The target is a phage associated protein from Neisseriaceae.

Target sequence: MIKQFEIHGGVKKQLQAYLDAQNTDLKTAMDSEPLNREVAAIVHDGLPAMVKKIYSLEKMQKFFWEKKDLMVEFVAARLAAAEKKPKGSKNTNQKKR

Starting minibinder sequence: DRREREIIEELARDLREDLREAFREIMRDDDGDDDSRRRYIRAAQRIILAEIIFVLLEIADDD

Predicted starting complex, target first:
Amino acid sequence: MIKQFEIHGGVKKQLQAYLDAQNTDLKTAMDSEPLNREVAAIVHDGLPAMVKKIYSLEKMQKFFWEKKDLMVEFVAARLAAAEKKPKGSKNTNQKKR
Amino acid sequence: DRREREIIEELARDLREDLREAFREIMRDDDGDDDSRRRYIRAAQRIILAEIIFVLLEIADDD
Repeated sequence: MIKQFEIHGGVKKQLQAYLDAQNTDLKTAMDSEPLNREVAAIVHDGLPAMVKKIYSLEKMQKFFWEKKDLMVEFVAARLAAAEKKPKGSKNTNQKKR
Repeated sequence: DRREREIIEELARDLREDLREAFREIMRDDDGDDDSRRRYIRAAQRIILAEIIFVLLEIADDD
């Protein structure tokens, strides 16, 4: 069941503090296996207990490492759209891509 | 957009397979309700994927 309250605010804070402490950004951290593992652990810790019961930390860390390029690419694509390029700052018709 | 959607779909597919495997390891292939199991896996998939996506975007969208 999806809750209306997603627990991403606290996870965001922890992750941002971690990246700041490592003096790096998300894209660089995802490409470094030790940093990637910690990012996955921070996100995993924020999941509901019911989800963590079936989806172990190890599986989460493996998923983050195996899919790191896709995750980084998704973030890059969303940031490019949010930059409000001349072709659509208010246009949500991004499916044209 | 289309690429974003393709990425989300691929992540969701891989995550669903991970969850199926994890469920198999924890639960025997018993006489449990298959519809309930599928619903739990789909719910877990959506929760995990949403958390990943939102957190990654919130961090990348820092000023």

All structures and binding changes described here are computed predictions, not experimental observations.

Trial 1. Would the D1->Q + A22->W + D62->T variant be expected to bind less well than the parent (the best design so far, here the starting binder)?

Result: Yes, much weaker binding is predicted. Binder W22 adds target I54 to its contact with target K59, but binder I48 loses target L47 and M60. The bulky ring may disturb that packing, though the terminal edits could contribute.

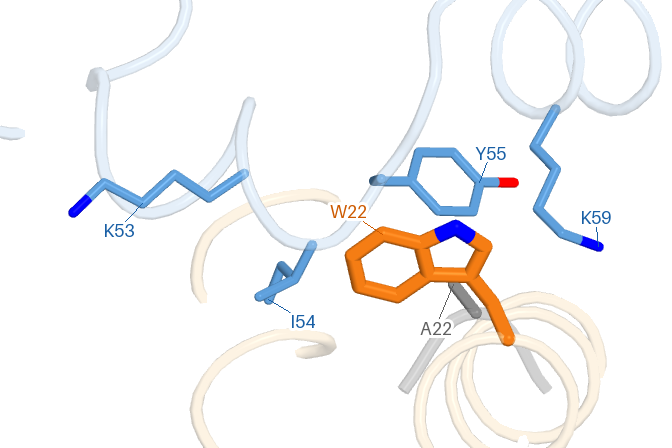
A22->W, old side chain gray and new orange, with target I54, Y55 and K59 in blue. Here and below, any dashes link polar atoms that lie close in one sampled model; only those that persist from model to model count as bonds in the text.

Trial 2. True or false: relative to the parent, D1->E + E4->Y + R46->Y is predicted to favor binding.

Result: False; it is predicted to disfavor binding strongly. Binder positions 1 and 46 hardly engage the target. The likelier cause is Y4, which gives up glutamate's salt bridge and hydrogen bond to target R78, and its packing against target A77.

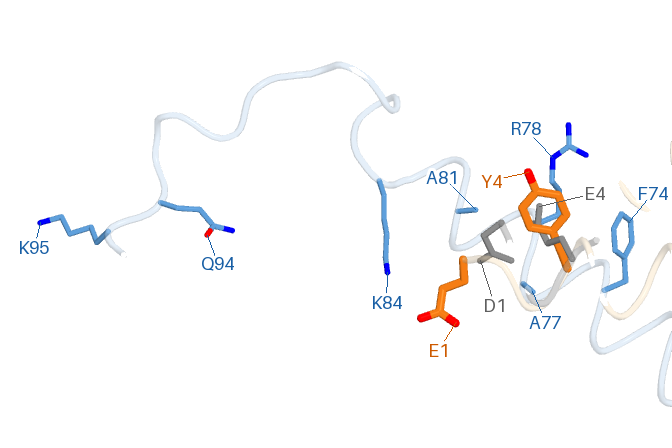
E4->Y + D1->E with target F74, A77, R78 and K84.

Trial 3. Does modelled binding survive D14->E + I26->K + I59->V intact?

Result: Yes, and it is predicted to improve, making this the parent. The longer E14 reaches target F63, binder E21 gains a salt bridge to target K59, and K26 still meets target I54. These gains may outweigh V59 losing target L26, but no edit is isolated.

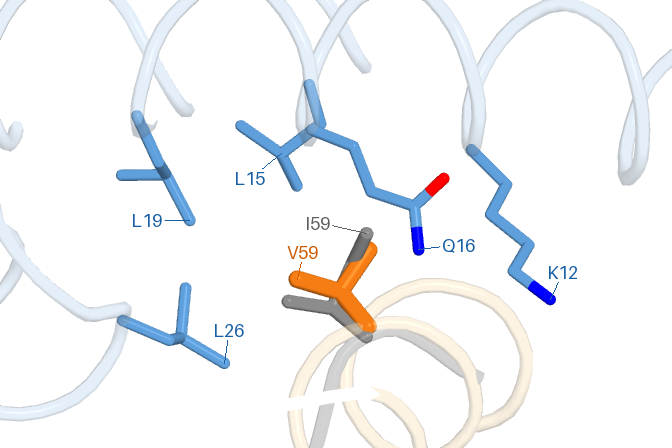
I59->V with target K12, L15, Q16 and L26.

Trial 4. How does E4->H + E10->W + D63->H change predicted affinity?

Result: It probably lowers it sharply. Binder positions 4 and 10 keep their packing but lose salt bridges to target R78 and K67, suggesting that charge matters here. H63 also drops a hydrogen bond to the backbone of target L26.

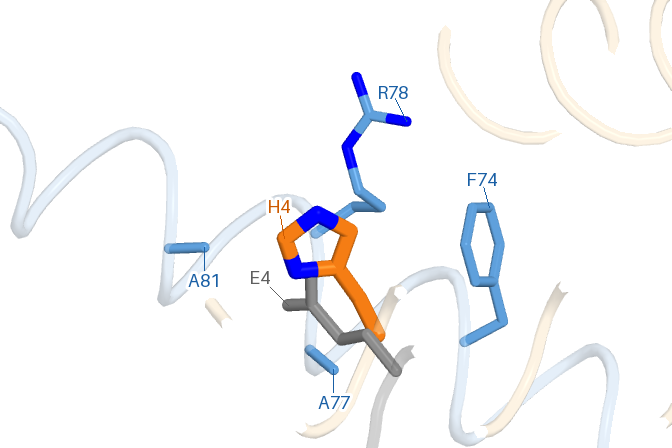
E4->H with target F74, A77, R78 and A81.

Trial 5. How would you characterise the impact of I48->V + F54->T + D61->E on the modelled bound state?

Result: It is essentially unaltered, and the parent stays. V48 loses target V51 and T54 leaves target H8, while E61 retains target L79. The lost contacts appear dispensable in this combination.

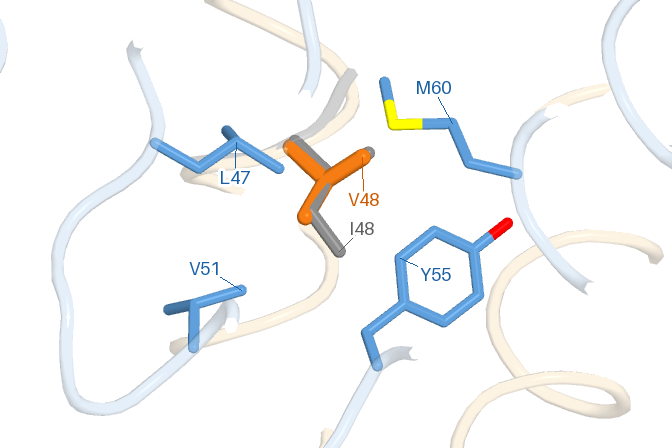
I48->V with target L47, V51 and Y55.

Trial 6. Would the D1->S + M27->F + V55->T variant be expected to bind less well than the parent?

Result: No; better binding is expected, and all three edits carry forward. T55 keeps target V11 and adds target K12, whose polar surroundings may suit a hydroxyl. F27 meets target I54 as methionine does, and S1 makes no lasting contact. These small differences leave the gain only partly explained.

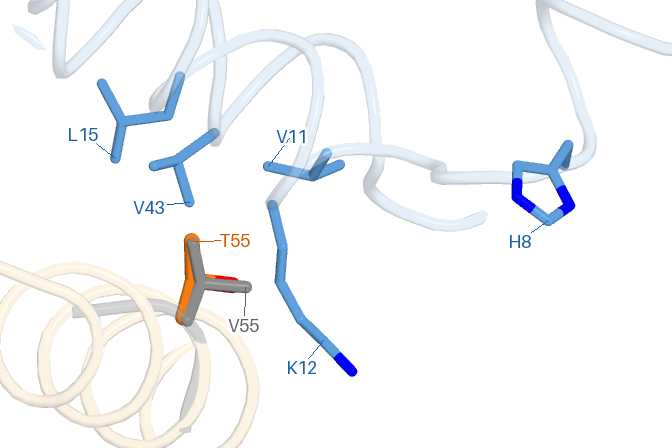
V55->T with target H8, V11 and K12.

Trial 7. True or false: I47->V + L57->I + V59->A is expected to favor binding.

Result: False; weaker binding is expected. V47 loses target V51, A59 loses target Q16, and I57 trades target L79 for F74. New contacts nearby apparently fail to compensate for the trimmed and reshaped side chains.

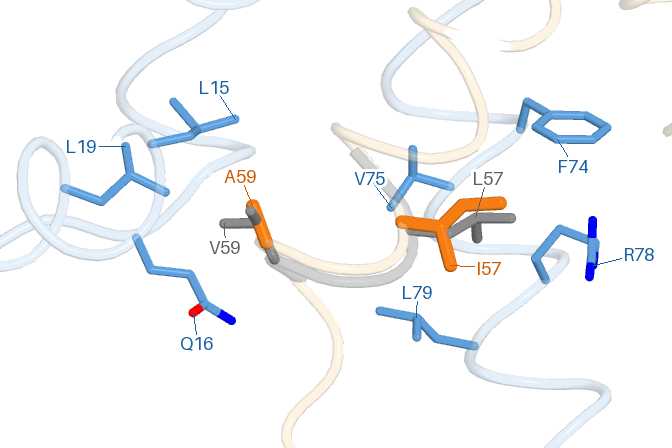
L57->I + V59->A with target L15, Q16, F74 and L79.

Trial 8. Does modelled binding survive L11->Y + E14->D + E51->D intact?

Result: No, it is predicted to weaken greatly. Y11 and D14 keep their partners, but the binder shifts: D51 moves from target L47 to I7, and binder Y40 loses target M50 and I54. Tyrosine's bulk or the shorter acid at 51 could be responsible.

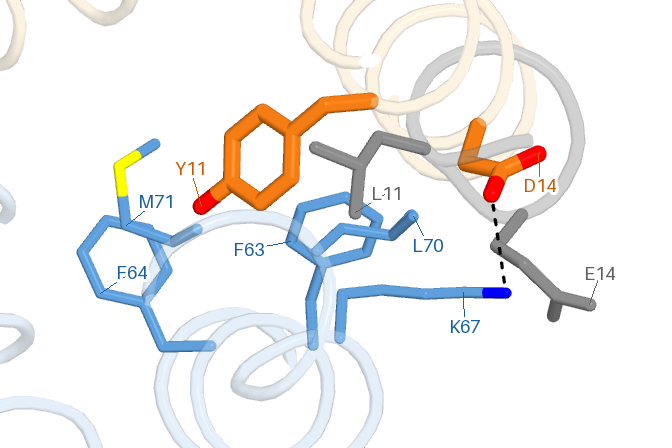
L11->Y + E14->D with target F63, K67, L70 and M71.

Trial 9. How does R3->K + I48->Y + E51->D change predicted affinity?

Result: It probably lowers it drastically. The binder cannot be placed reliably, so its new contacts are unknown. In the parent, I48 nestles against target L47, V51 and Y55, where tyrosine may be too large.

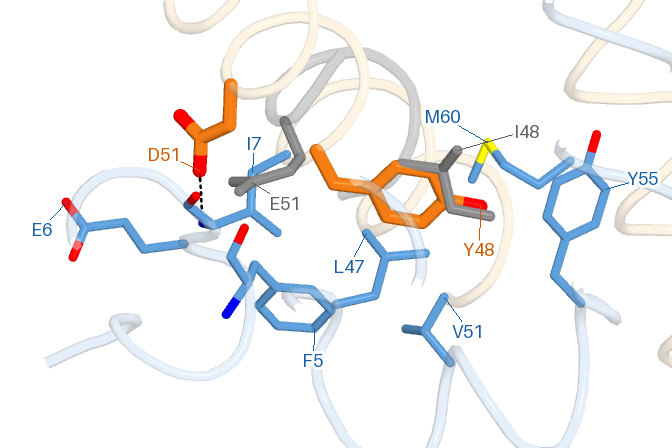
I48->Y + E51->D with target I7, L47, V51 and Y55.

Trial 10. What is the impact of L19->A + E51->Q + L56->F on the modelled bound state?

Result: It is destabilised. F56 extends beyond target L26 and M71 to further hydrophobic residues, yet binder I52 loses target M71, possibly through crowding. A19 nearly lets go of target Y55, while Q51 keeps target L47.

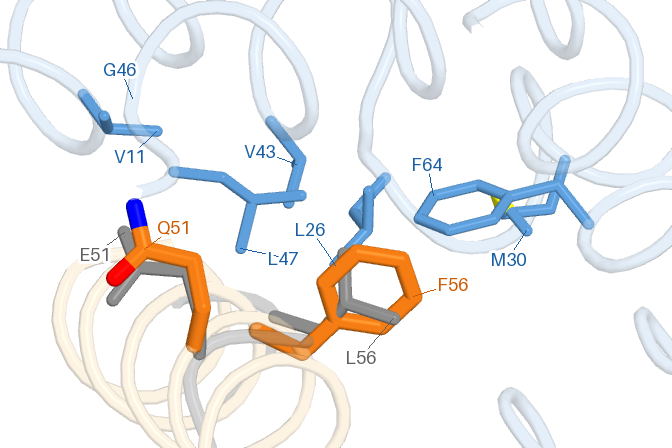
L56->F + E51->Q with target L26, M30, L47 and F64.

Trial 11. Would the E4->M + E25->A + A60->L variant be expected to bind less well than the parent?

Result: Yes, far weaker binding is predicted. M4 loses target R78, and A25 cannot form glutamate's salt bridge to target K59. Packing L60 against target V75 and L79 seems a poor exchange for those acids.

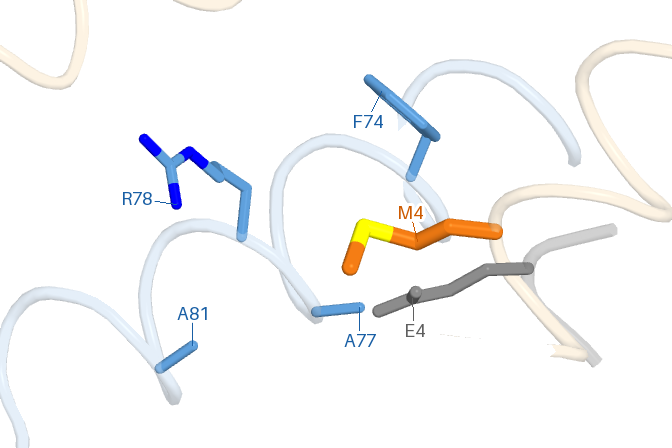
E4->M with target F74, A77 and R78.

Trial 12. True or false: L11->I + E21->L + E25->T is predicted to favor binding.

Result: False; predicted binding falls steeply. The beta-branched I11 keeps target F63 but loses target K67, L70 and M71. Binder positions 21 and 25 also surrender their salt bridges to target K59, so shape and charge may both contribute.

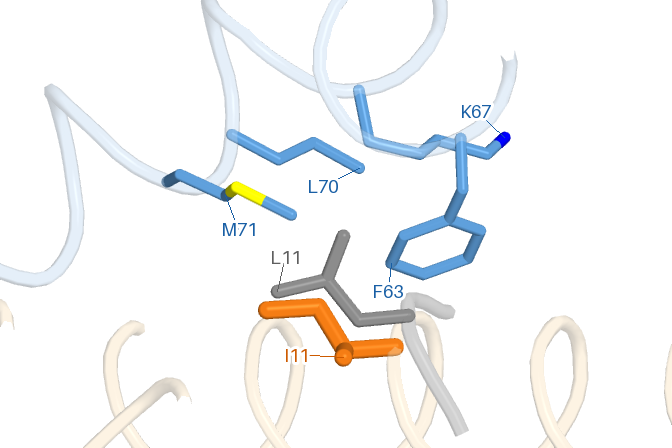
L11->I with target F63, K67, L70 and M71.

Trial 13. Does modelled binding survive D18->N + L57->Q + E58->W intact?

Result: No, it is predicted to weaken. Polar Q57 leaves the hydrophobic target residues V75 and L79, and W58 touches target K12 without the former salt bridge. A hydrogen bond from N18 to target Y55 seems insufficient compensation.

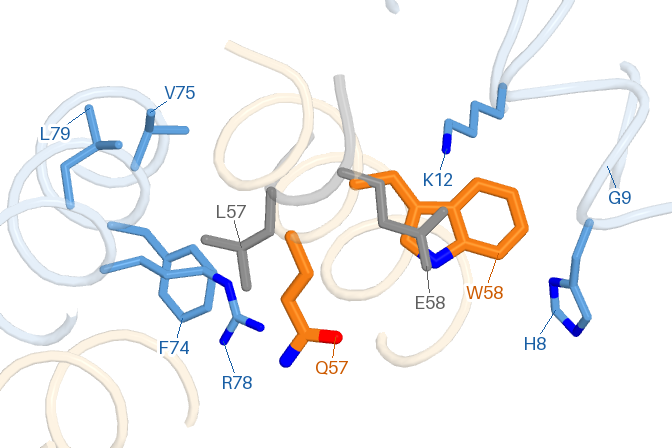
L57->Q + E58->W with target K12, V75, R78 and L79.

Trial 14. How does I48->Y + L56->W + L57->I change predicted affinity?

Result: It probably lowers it greatly. W56 reaches additional target residues, but Y48 swaps target V51 for M60, and I57 loses target V75 and L79. The large rings may keep the binder's second helix from seating properly.

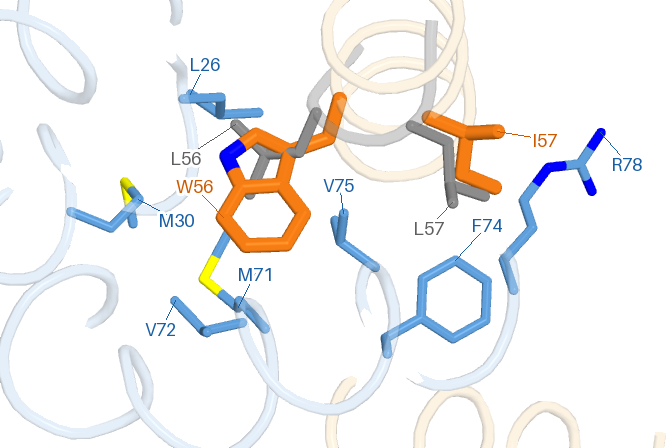
L56->W + L57->I with target L26, M71, V75 and R78.

Trial 15. How would you characterise the impact of R3->I + R5->Q + I7->L on the modelled bound state?

Result: It becomes less stable. I3 forfeits the salt bridge to target E73, and L7 loses target L70. Either is a plausible cause, whereas binder position 5 stays off the interface.

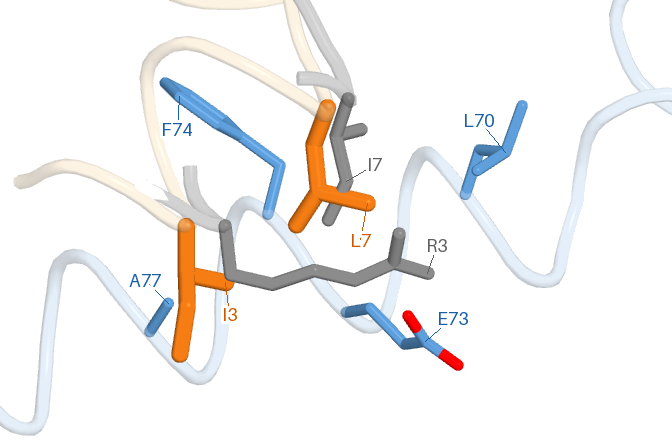
I7->L + R3->I with target L70, E73 and F74.

Trial 16. Would the E6->R + D18->L + D62->G variant be expected to bind less well than the parent?

Result: No; better binding is predicted, and this becomes the parent. Where D18 meets only target Y55, L18 also reaches target K59 and F63. A nonpolar side chain beside those aromatic rings is the likeliest explanation, since R6 and G62 scarcely engage the target, though L18 is not tested alone.

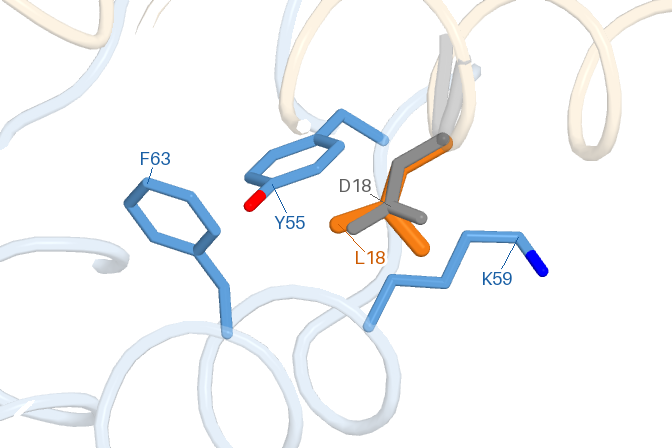
D18->L with target Y55, K59 and F63.

Trial 17. True or false: R3->K + L18->W + I52->F is expected to favor binding.

Result: False; much weaker binding is expected, and no trustworthy bound structure emerges. In the parent, binder L18 and I52 both rest against target F63, so enlarging them together may overfill that region.

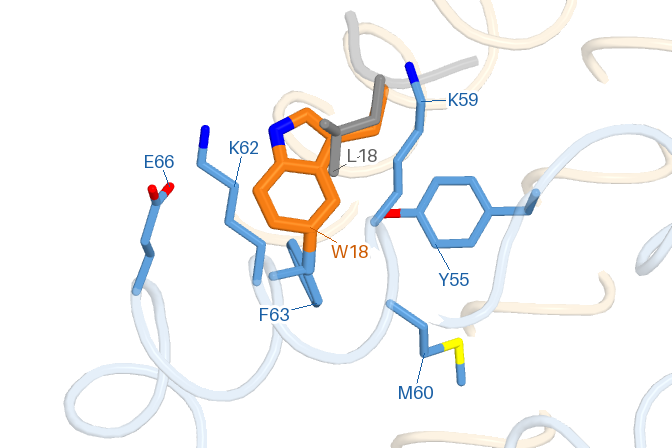
L18->W with target Y55, K59 and F63.

Trial 18. Does modelled binding survive I7->V + E51->K + L56->F intact?

Result: No, it is predicted to weaken severely. V7 keeps its partners and F56 again gains some, but K51 loses the hydrogen bond to target H8, and binder E58 loses its salt bridge to target K12. Positive charge may be unwelcome here, as may the bulk of F56.

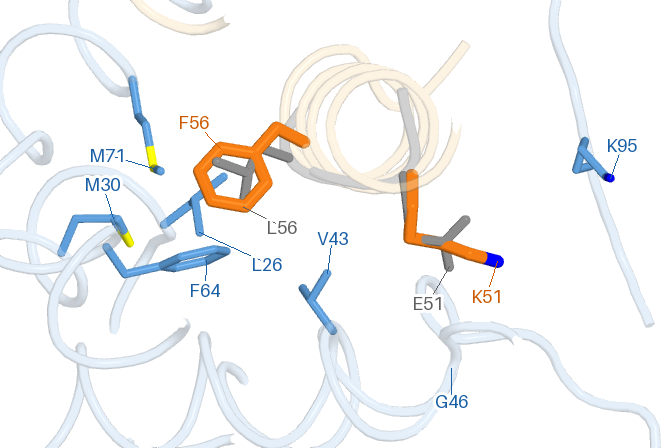
L56->F + E51->K with target L26, M30, G46 and M71.

Trial 19. How does I48->V + I53->L + E58->Q change predicted affinity?

Result: It probably lowers it. V48 loses target V51 and M60, L53 keeps target F74, and Q58 gives up the salt bridge to target K12. Since V48 is tolerated in trial 5, the lost charge is a reasonable suspect, although the parents differ.

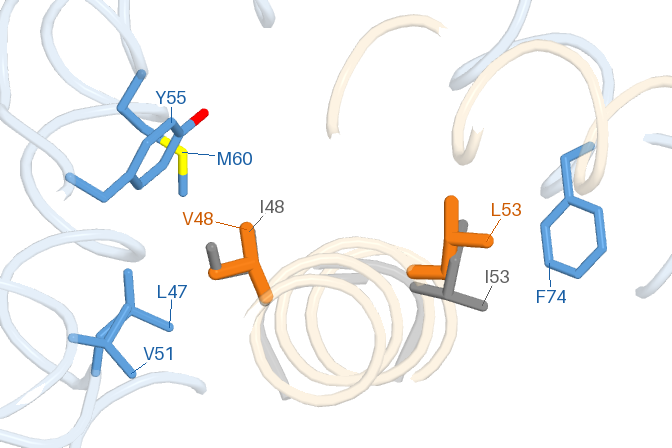
I48->V + I53->L with target V51, M60 and F74.

The best design comes from trial 16 and is predicted to bind far better than the start. It carries D1->S + E6->R + D14->E + D18->L + I26->K + M27->F + V55->T + I59->V + D62->G.

Final sequence: SRRERRIIEELARELRELLREAFREKFRDDDGDDDSRRRYIRAAQRIILAEIIFTLLEVADGD

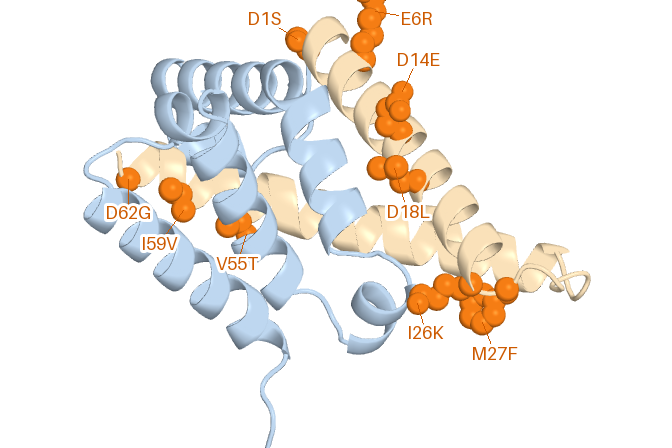
The final complex, target pale blue and binder pale orange, with side chains changed from the start as orange spheres.

Against this target, the predictions favor two helices presenting medium-sized aliphatic side chains. On the first, binder I7, L11, L15, L18 and L19 cover target Y55, F63, L70 and F74. On the second, binder I47, I48 and I52 cover target L47, V51, M60 and F64, while binder L56 and L57 meet target L26, M71, V75 and L79. Binder positions 55 and 59 accept small branched residues.

Around that core, the predictions favor complementary polar partners: binder R3 for target E73, and binder glutamates at 4 for target R78, at 10 and 14 for K67, at 21 and 25 for K59, at 51 for H8 and at 58 for K12.

They disfavor removing those charges, trimming several core side chains together, or placing aromatic rings at binder positions 11, 18, 22, 48, 52 and 56, even where a ring adds contacts. Because every trial combines edits, each of these preferences remains an inference.